User: The target is an antitermination protein from an unclassified Alexandravirus, possibly a single domain of it: MFLAWFKYRRAKKRNEFMAEVVSAIAKLNQRDRDLLCRAISLPATADGLFALTNMPRKELAVQCNQYYAHVSGNKWNVYDAFCKVIHTARKGK

The starting design is an 84-residue minibinder: SDKEEIRRELQELRREIEEIKRRPPRSEEAREAQRHIQGKLDTIQRLEEVLREDPDPTIRRLLEMMIRQLQEQVEEYRREFLGQ

Structure prediction before any mutation:
């Protein structure tokens, strides 16, 4: 299997996940986007959201307390994971 | 403006797609690269359609950043696999 084939296949999967993350962000209001970014130590700006969209699935699972679901092969949903993080952030304030 | 620059870049990319479609692929790797490039360009088109709906400023900026990233990836793939 050629290295070039691995590069673009990996890039394709990354773009598909990135689109899921953007869709999840678009469903949130601005206050919740800000809470989400701050909860995972990102700037509450478009740059922070862009960094979030570029985060590998494994790293995002860690940040959103979905690591056990990820490593167990259980399906987890990005939007639901964001909502859980936001809910926790609201309770702590 | 960023809107004008993005539109111009997308027009250039569309012309490149049409040229790629006319050129027969030379290998299975080239066919896979053409399919991958087409998928990215279709994604860019869909993001542009969302952008035209005047989303909130945060989502607009995010979509613009995503489109630029995809365009850069297409140019890299085209140079590596098709533009040599």
């Amino acid at each position: 299997m050629f290295l070039a084939w691995f590069k673009y296949r990996r890039a394709k999967k990354r773009n598909e996940f990135m689109a899921e993350v953007v869709s999840a962000i678009a469903k949130l209001n601005q206050r919740d986007r800000d809470l989400l970014c701050r909860a995972i130590s990102l700037p509450a700006t478009a740059d922070g959201l862009f960094a979030l969209t570029n985060m590998p699935r494994k790293e995002l699972a860690v940040q959103c307390n979905q690591y056990y679901a990820h490593v167990s092969g259980n399906k987890w949903n990005v939007y639901d994971a964001f909502c859980k993080v936001i809910h926790t952030a609201r309770k702590g304030k | 403006s960023d809107k004008e620059e993005i539109r111009r870049e997308l027009q250039e990319l569309r012309r490149e797609i049409e040229e790629i479609k006319r050129r027969p692929p030379r290998s299975e790797e080239a066919r896979e690269a053409q399919r991958h490039i087409q998928g990215k360009l279709d994604t860019i088109q869909r993001l542009e359609e969302v952008l035209r709906e005047d989303p909130d400023p945060t989502i607009r900026r995010l979509l613009e950043m995503m489109i630029r990233q995809l365009q850069e990836q297409v140019e890299e793939y085209r140079r590596e696999f098709l533009g040599q």

How does it sit on the target?

Expert: All structures and binding effects here are computed predictions, not experimental measurements. On binder helix 2, E32 rests against target W5, and A33 and H36 against Y8. Binder loop residue D56 forms a salt bridge with target R33. Along helix 3, binder I59, L62, M65 and M66 cover a largely nonpolar surface that includes target M18, V22, I25, L49 and F50. Each trial modifies the best design so far, called the template.

User: With E32D and L63V, would you call the result a stronger or weaker binder?

Expert: Neither; predicted binding is comparable, so the template stays. The shorter D32 only grazes target M1, A4 and W5, where E32 lay against W5. Binder position 63 skims target V22 either way.

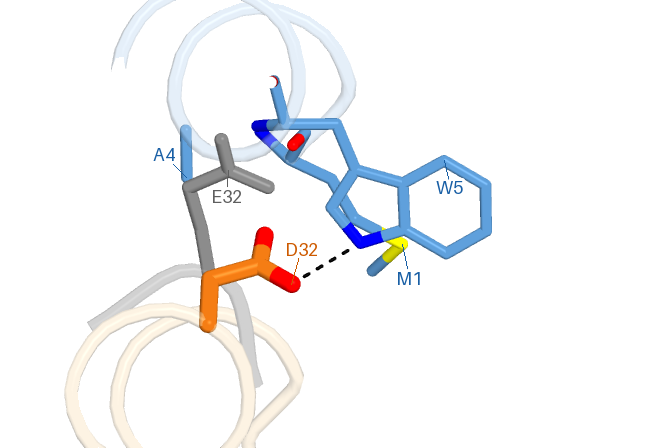
E32D near target M1, A4 and W5, with the old side chain gray, the new one orange and target residues blue. Here and below, any dashes link polar atoms that lie close in one sampled model; the text goes by what most predictions agree on, which may be fewer bonds.

User: How do E32K, Q69I and L70M affect the bound state?

Expert: It is predicted to be destabilised, and the changes are dropped. No reliable pose emerges. Isoleucine cannot reproduce binder Q69's hydrogen bond to target N54, which may matter, though the other changes could also contribute.

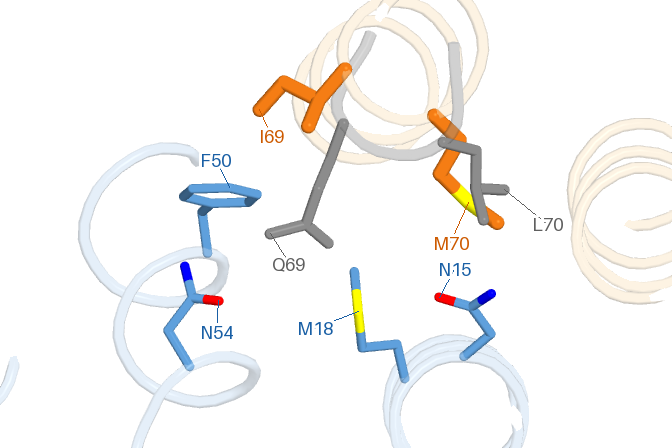
Q69I and L70M with target N15, M18, F50 and N54.

User: Could T58D and R61F weaken the interaction?

Expert: Yes, they are predicted to weaken it, so the template stands. Binder T58 hydrogen-bonds to target Q30 in the template, and R61 leans on A46. The variant's placement is uncertain, leaving the fate of those contacts unknown.

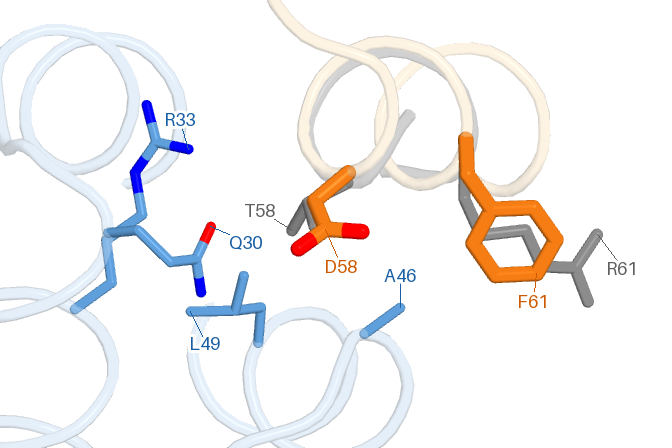
T58D and R61F with target Q30, R33, A46 and L49.

User: Do L70H and E80H improve binding, or are they a liability?

Expert: Neither; they are modelled as neutral and are not kept. Binder position 70 trades contact with target N15 for M18, while position 80 has no lasting contact before or after.

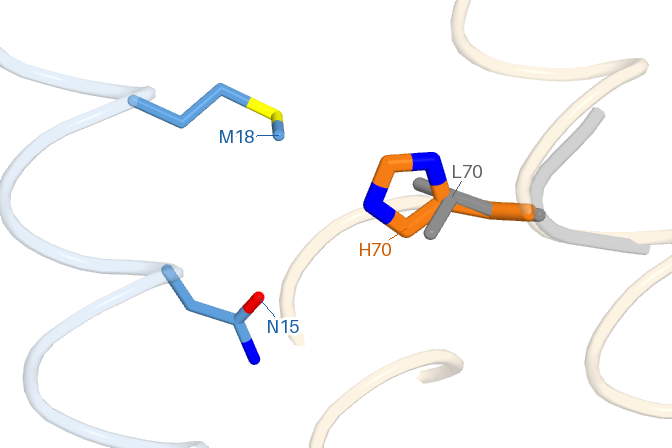
L70H beside target N15 and M18.

User: If H36Q, K40N and R61Q were the only differences from the template, would binding remain the same?

Expert: No, it is predicted to increase, and this becomes the template. Binder K40 only brushed target A11 and N15, whereas N40 hydrogen-bonds to N15, plausibly because a short amide suits that polar partner. Binder Q36 stays against target Y8 but gives up histidine's bond to the Y8 backbone and its contact with K12. Binder Q61 still touches target A46, now joined by M65. No single change can take the credit.

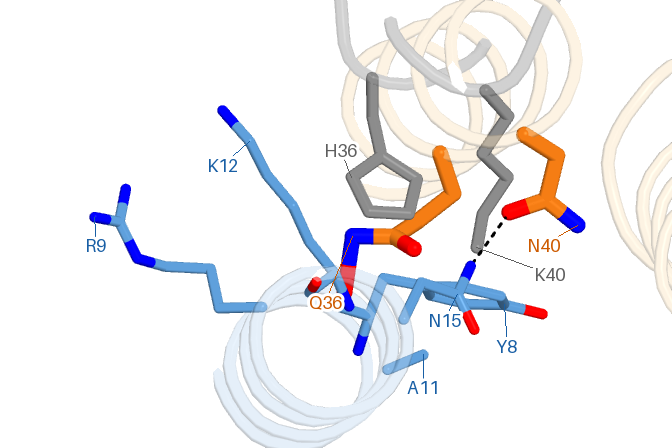
H36Q and K40N with target Y8, K12 and N15.

User: Would T58I, L62V and L63F make a stronger or weaker binder?

Expert: Weaker, by prediction, so they are discarded. Binder I58 loses the hydrogen bond to target Q30. Binder L62 reached target I25, L49, F50 and T53, but the smaller valine meets only A46 and L49. Closer contact between binder F63 and target V22 apparently fails to compensate.

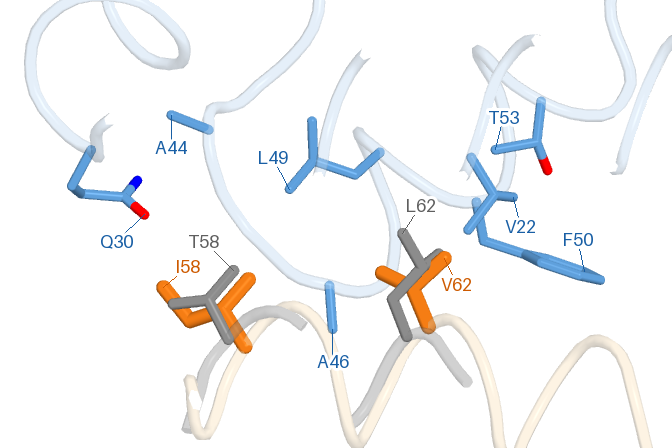
L62V and T58I with target Q30, A46, L49, F50 and T53.

User: How would you characterise the impact of E32R and L63H on the bound state?

Expert: The modelled complex is destabilised, and the template is unchanged. Binder R32 sits more fully against target W5, H63 still only skims V22, and M65 loses contact with A46. These shifts offer no clear explanation.

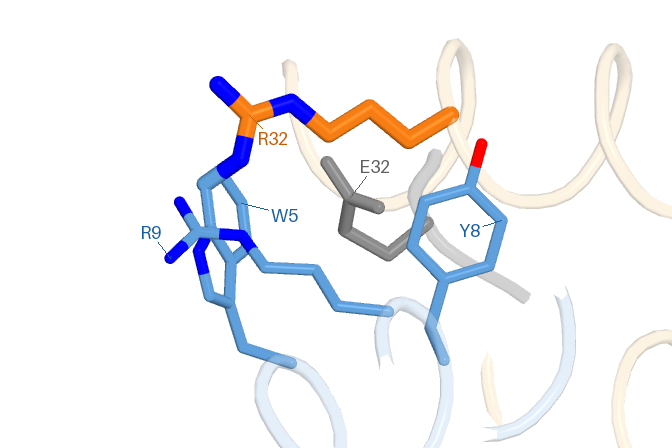
E32R beside target W5, Y8 and R9.

User: Could R35K and L62A weaken the interaction?

Expert: Yes, the predicted weakening is large, and neither is kept. There is no dependable pose to inspect. Binder R35 only grazed target W5, so the likelier cause is alanine removing most of the side chain that lay against target I25, L49, F50 and T53.

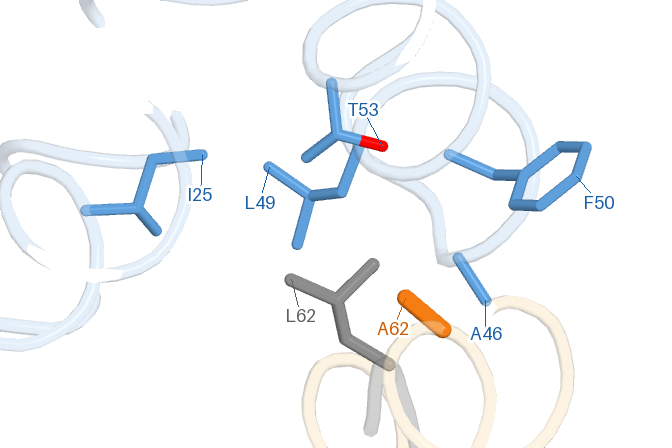
L62A with target I25, L49, F50 and T53.

User: Are L62S and M66I an improvement or a liability?

Expert: A severe predicted liability, so the template stays. The variant cannot be placed with confidence. Small, polar serine seems a poor substitute for binder L62, and branched isoleucine may fit differently from M66 against target M18, V22 and F50.

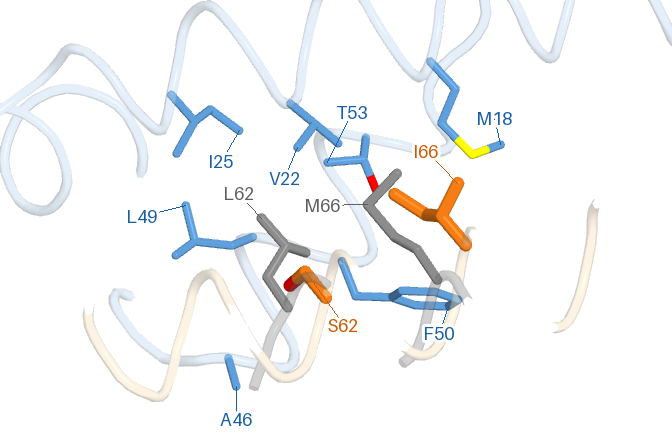
M66I and L62S with target M18, V22, I25, L49 and F50.

User: With only Q38V, M65K and M66N changed, would binding remain the same?

Expert: No, computed binding increases, and all three enter the template. Binder K65 keeps methionine's contacts with target A46, D47 and F50 and adds a salt bridge to D47: lysine offers both a hydrocarbon stem and a charged tip. Binder N66 loses target V22, retains M18 and F50, and hydrogen-bonds to T53. These polar pairings may explain the gain, since binder position 38 stays off the interface.

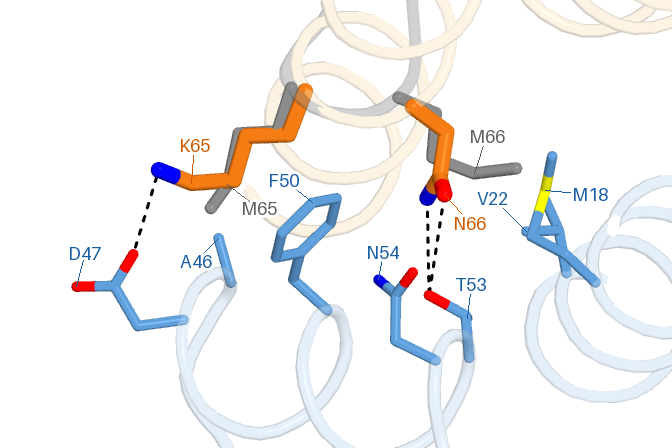
M66N and M65K with target M18, D47, F50 and T53.

User: Would you call the binder stronger or weaker with E32Q, D56E and L62G?

Expert: Much weaker in the prediction, so these are set aside. No trustworthy pose results. Glycine removes binder L62's side chain and tends to loosen helices, making it a likely cause. The other changes might also disturb binder D56's salt bridge with target R33 or E32's contact with Y8.

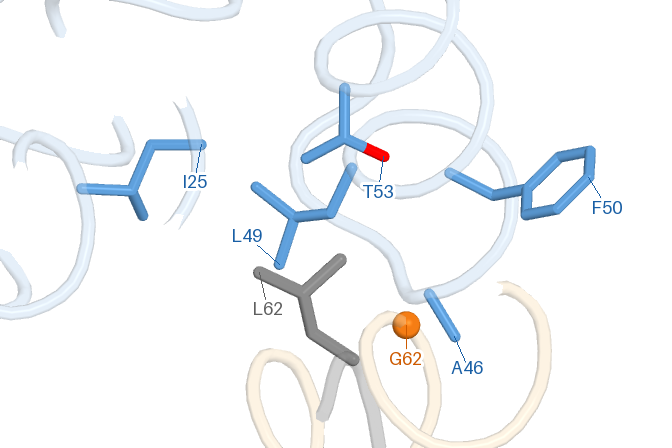
L62G with target I25, L49, F50 and T53.

User: What do D2E and E64R do to the bound state?

Expert: They are predicted to stabilise it and are carried forward. Neither binder position touches the target consistently, before or after. Elsewhere, binder E32 gains contact with target W5 and I59 loses I25. The contacts do not explain the improvement.

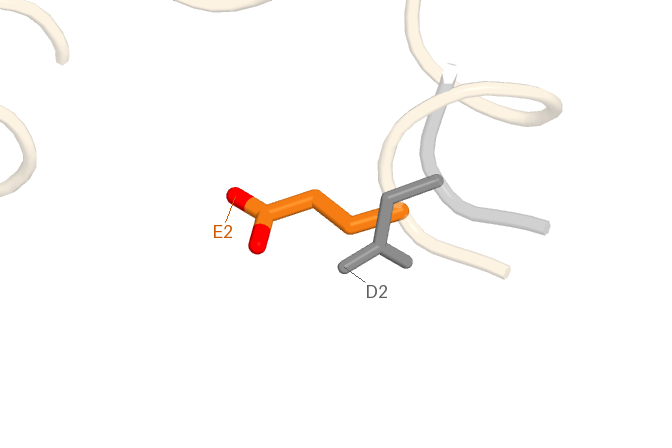
D2E, with no target residue close enough to draw.

User: Could L47H and I59T weaken the interaction?

Expert: Yes, predicted binding falls sharply, and the template holds. In it, binder L47 rests on target V22, and I59 on A26 and R33. Making both more polar may spoil that packing, although the variant has no reliable pose to check.

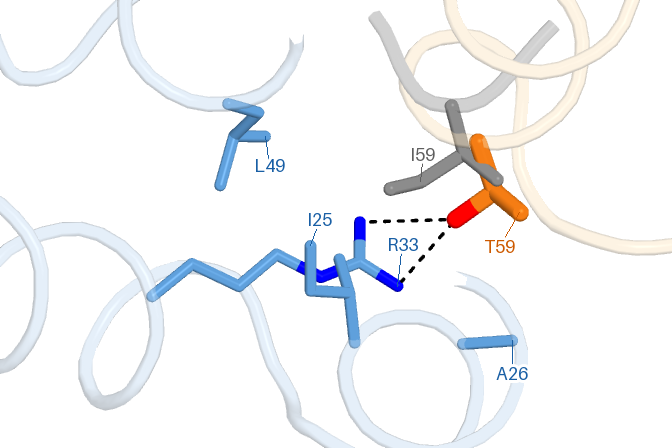
I59T with target I25, A26, R33 and L49.

User: Do I44L and Q61E improve binding, or are they a liability?

Expert: They greatly improve predicted binding and join the template. Binder position 44 still has no steady target contact, and E61 touches target A46 as Q61 did. Elsewhere, binder E29 gains a hydrogen bond to the backbone of target A4, A33 meets W5, and Q36 meets R9. Binder E32, L62 and L70 lose contact with target Y8, I25 and M18, respectively. Helix 2 may settle differently, but which change is responsible is unresolved.

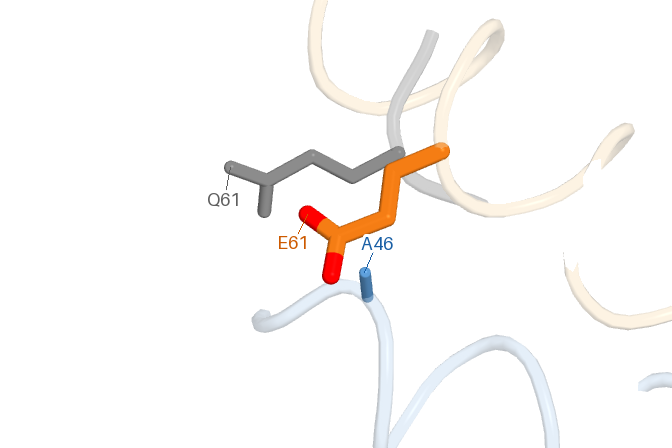
Q61E beside target A46.

User: If T43H and V50F were the only differences, would binding stay the same?

Expert: No, it is expected to decrease, so they are dropped. Binder H43 adds a hydrogen bond to the backbone of target N15, T58 bonds to Q30, and binder F50 keeps valine's contacts with target V22 and S23. However, binder L47 loses target M18, A19 and V22, perhaps because its bulkier neighbours hold it away.

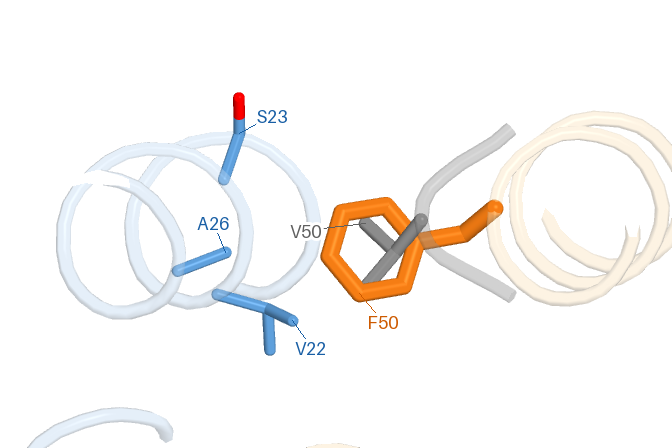
Binder V50F with target V22, S23 and A26.

User: Would E32A, L47I and Q69N give a stronger or weaker binder?

Expert: Neither; modelled binding is similar, and the template is retained. Binder A32 still touches target W5, but I47 merely brushes A19, and the shorter N69 loses F50 and the bond to N54. Binder E29, A33 and V50 also lose contact through the A4 hydrogen bond and the packing on target W5 and V22, respectively. Why these losses cost so little is unclear.

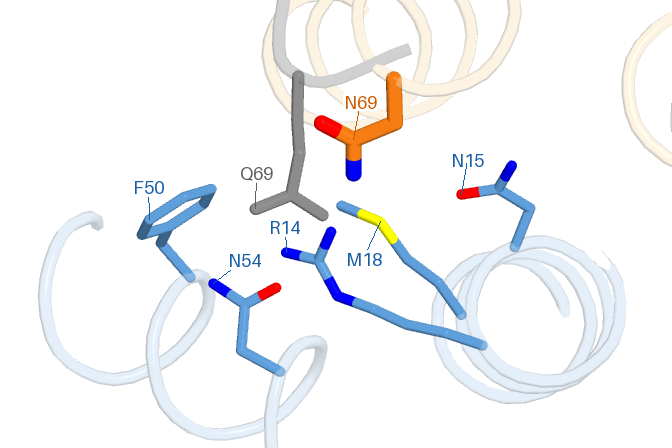
Q69N with target N15, M18, F50 and N54.

User: Which design comes out best overall?

Expert: The template carrying D2E, H36Q, Q38V, K40N, I44L, R61E, E64R, M65K and M66N is predicted to bind far better than the start, with a confidently modelled interface.

Its sequence is: SEKEEIRRELQELRREIEEIKRRPPRSEEAREAQRQIVGNLDTLQRLEEVLREDPDPTIRELLRKNIRQLQEQVEEYRREFLGQ

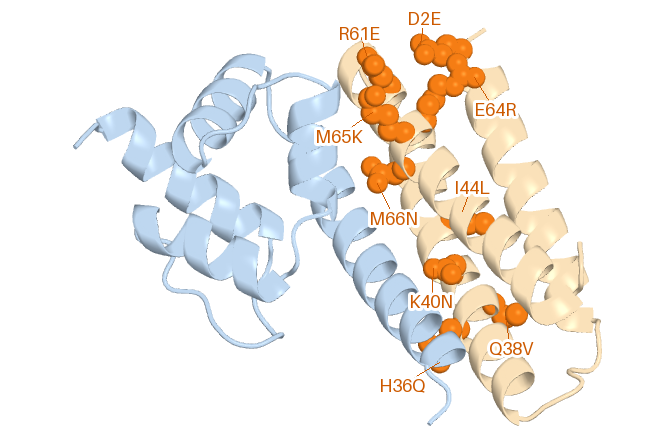
The final complex, with the target pale blue, the binder pale orange and side chains that differ from the start as orange spheres.

User: What does this target want from a binder?

Expert: The predictions favor a nonpolar centre bordered by matched polar groups. Keep leucine at binder position 62, against target V22, L49, F50 and T53: every trial that shrinks it fares worse, though always alongside other changes. Nonpolar side chains at binder 47 and 59 extend that patch.

Around it, the favored design pairs binder K65 with target D47 and binder D56 with target R33, while the amides of binder N40 and N66 hydrogen-bond to target N15 and T53. Binder A33, Q36, Y77 and F81 gather around target Y8, and binder E76 and E80 form salt bridges with target K7. Retain binder L44 with E61, and E2 with R64, whose predicted benefits are seen only as pairs.

Avoid small residues at binder 62, polar replacements at 47 and 59 together, and added bulk at 43 and 50 together.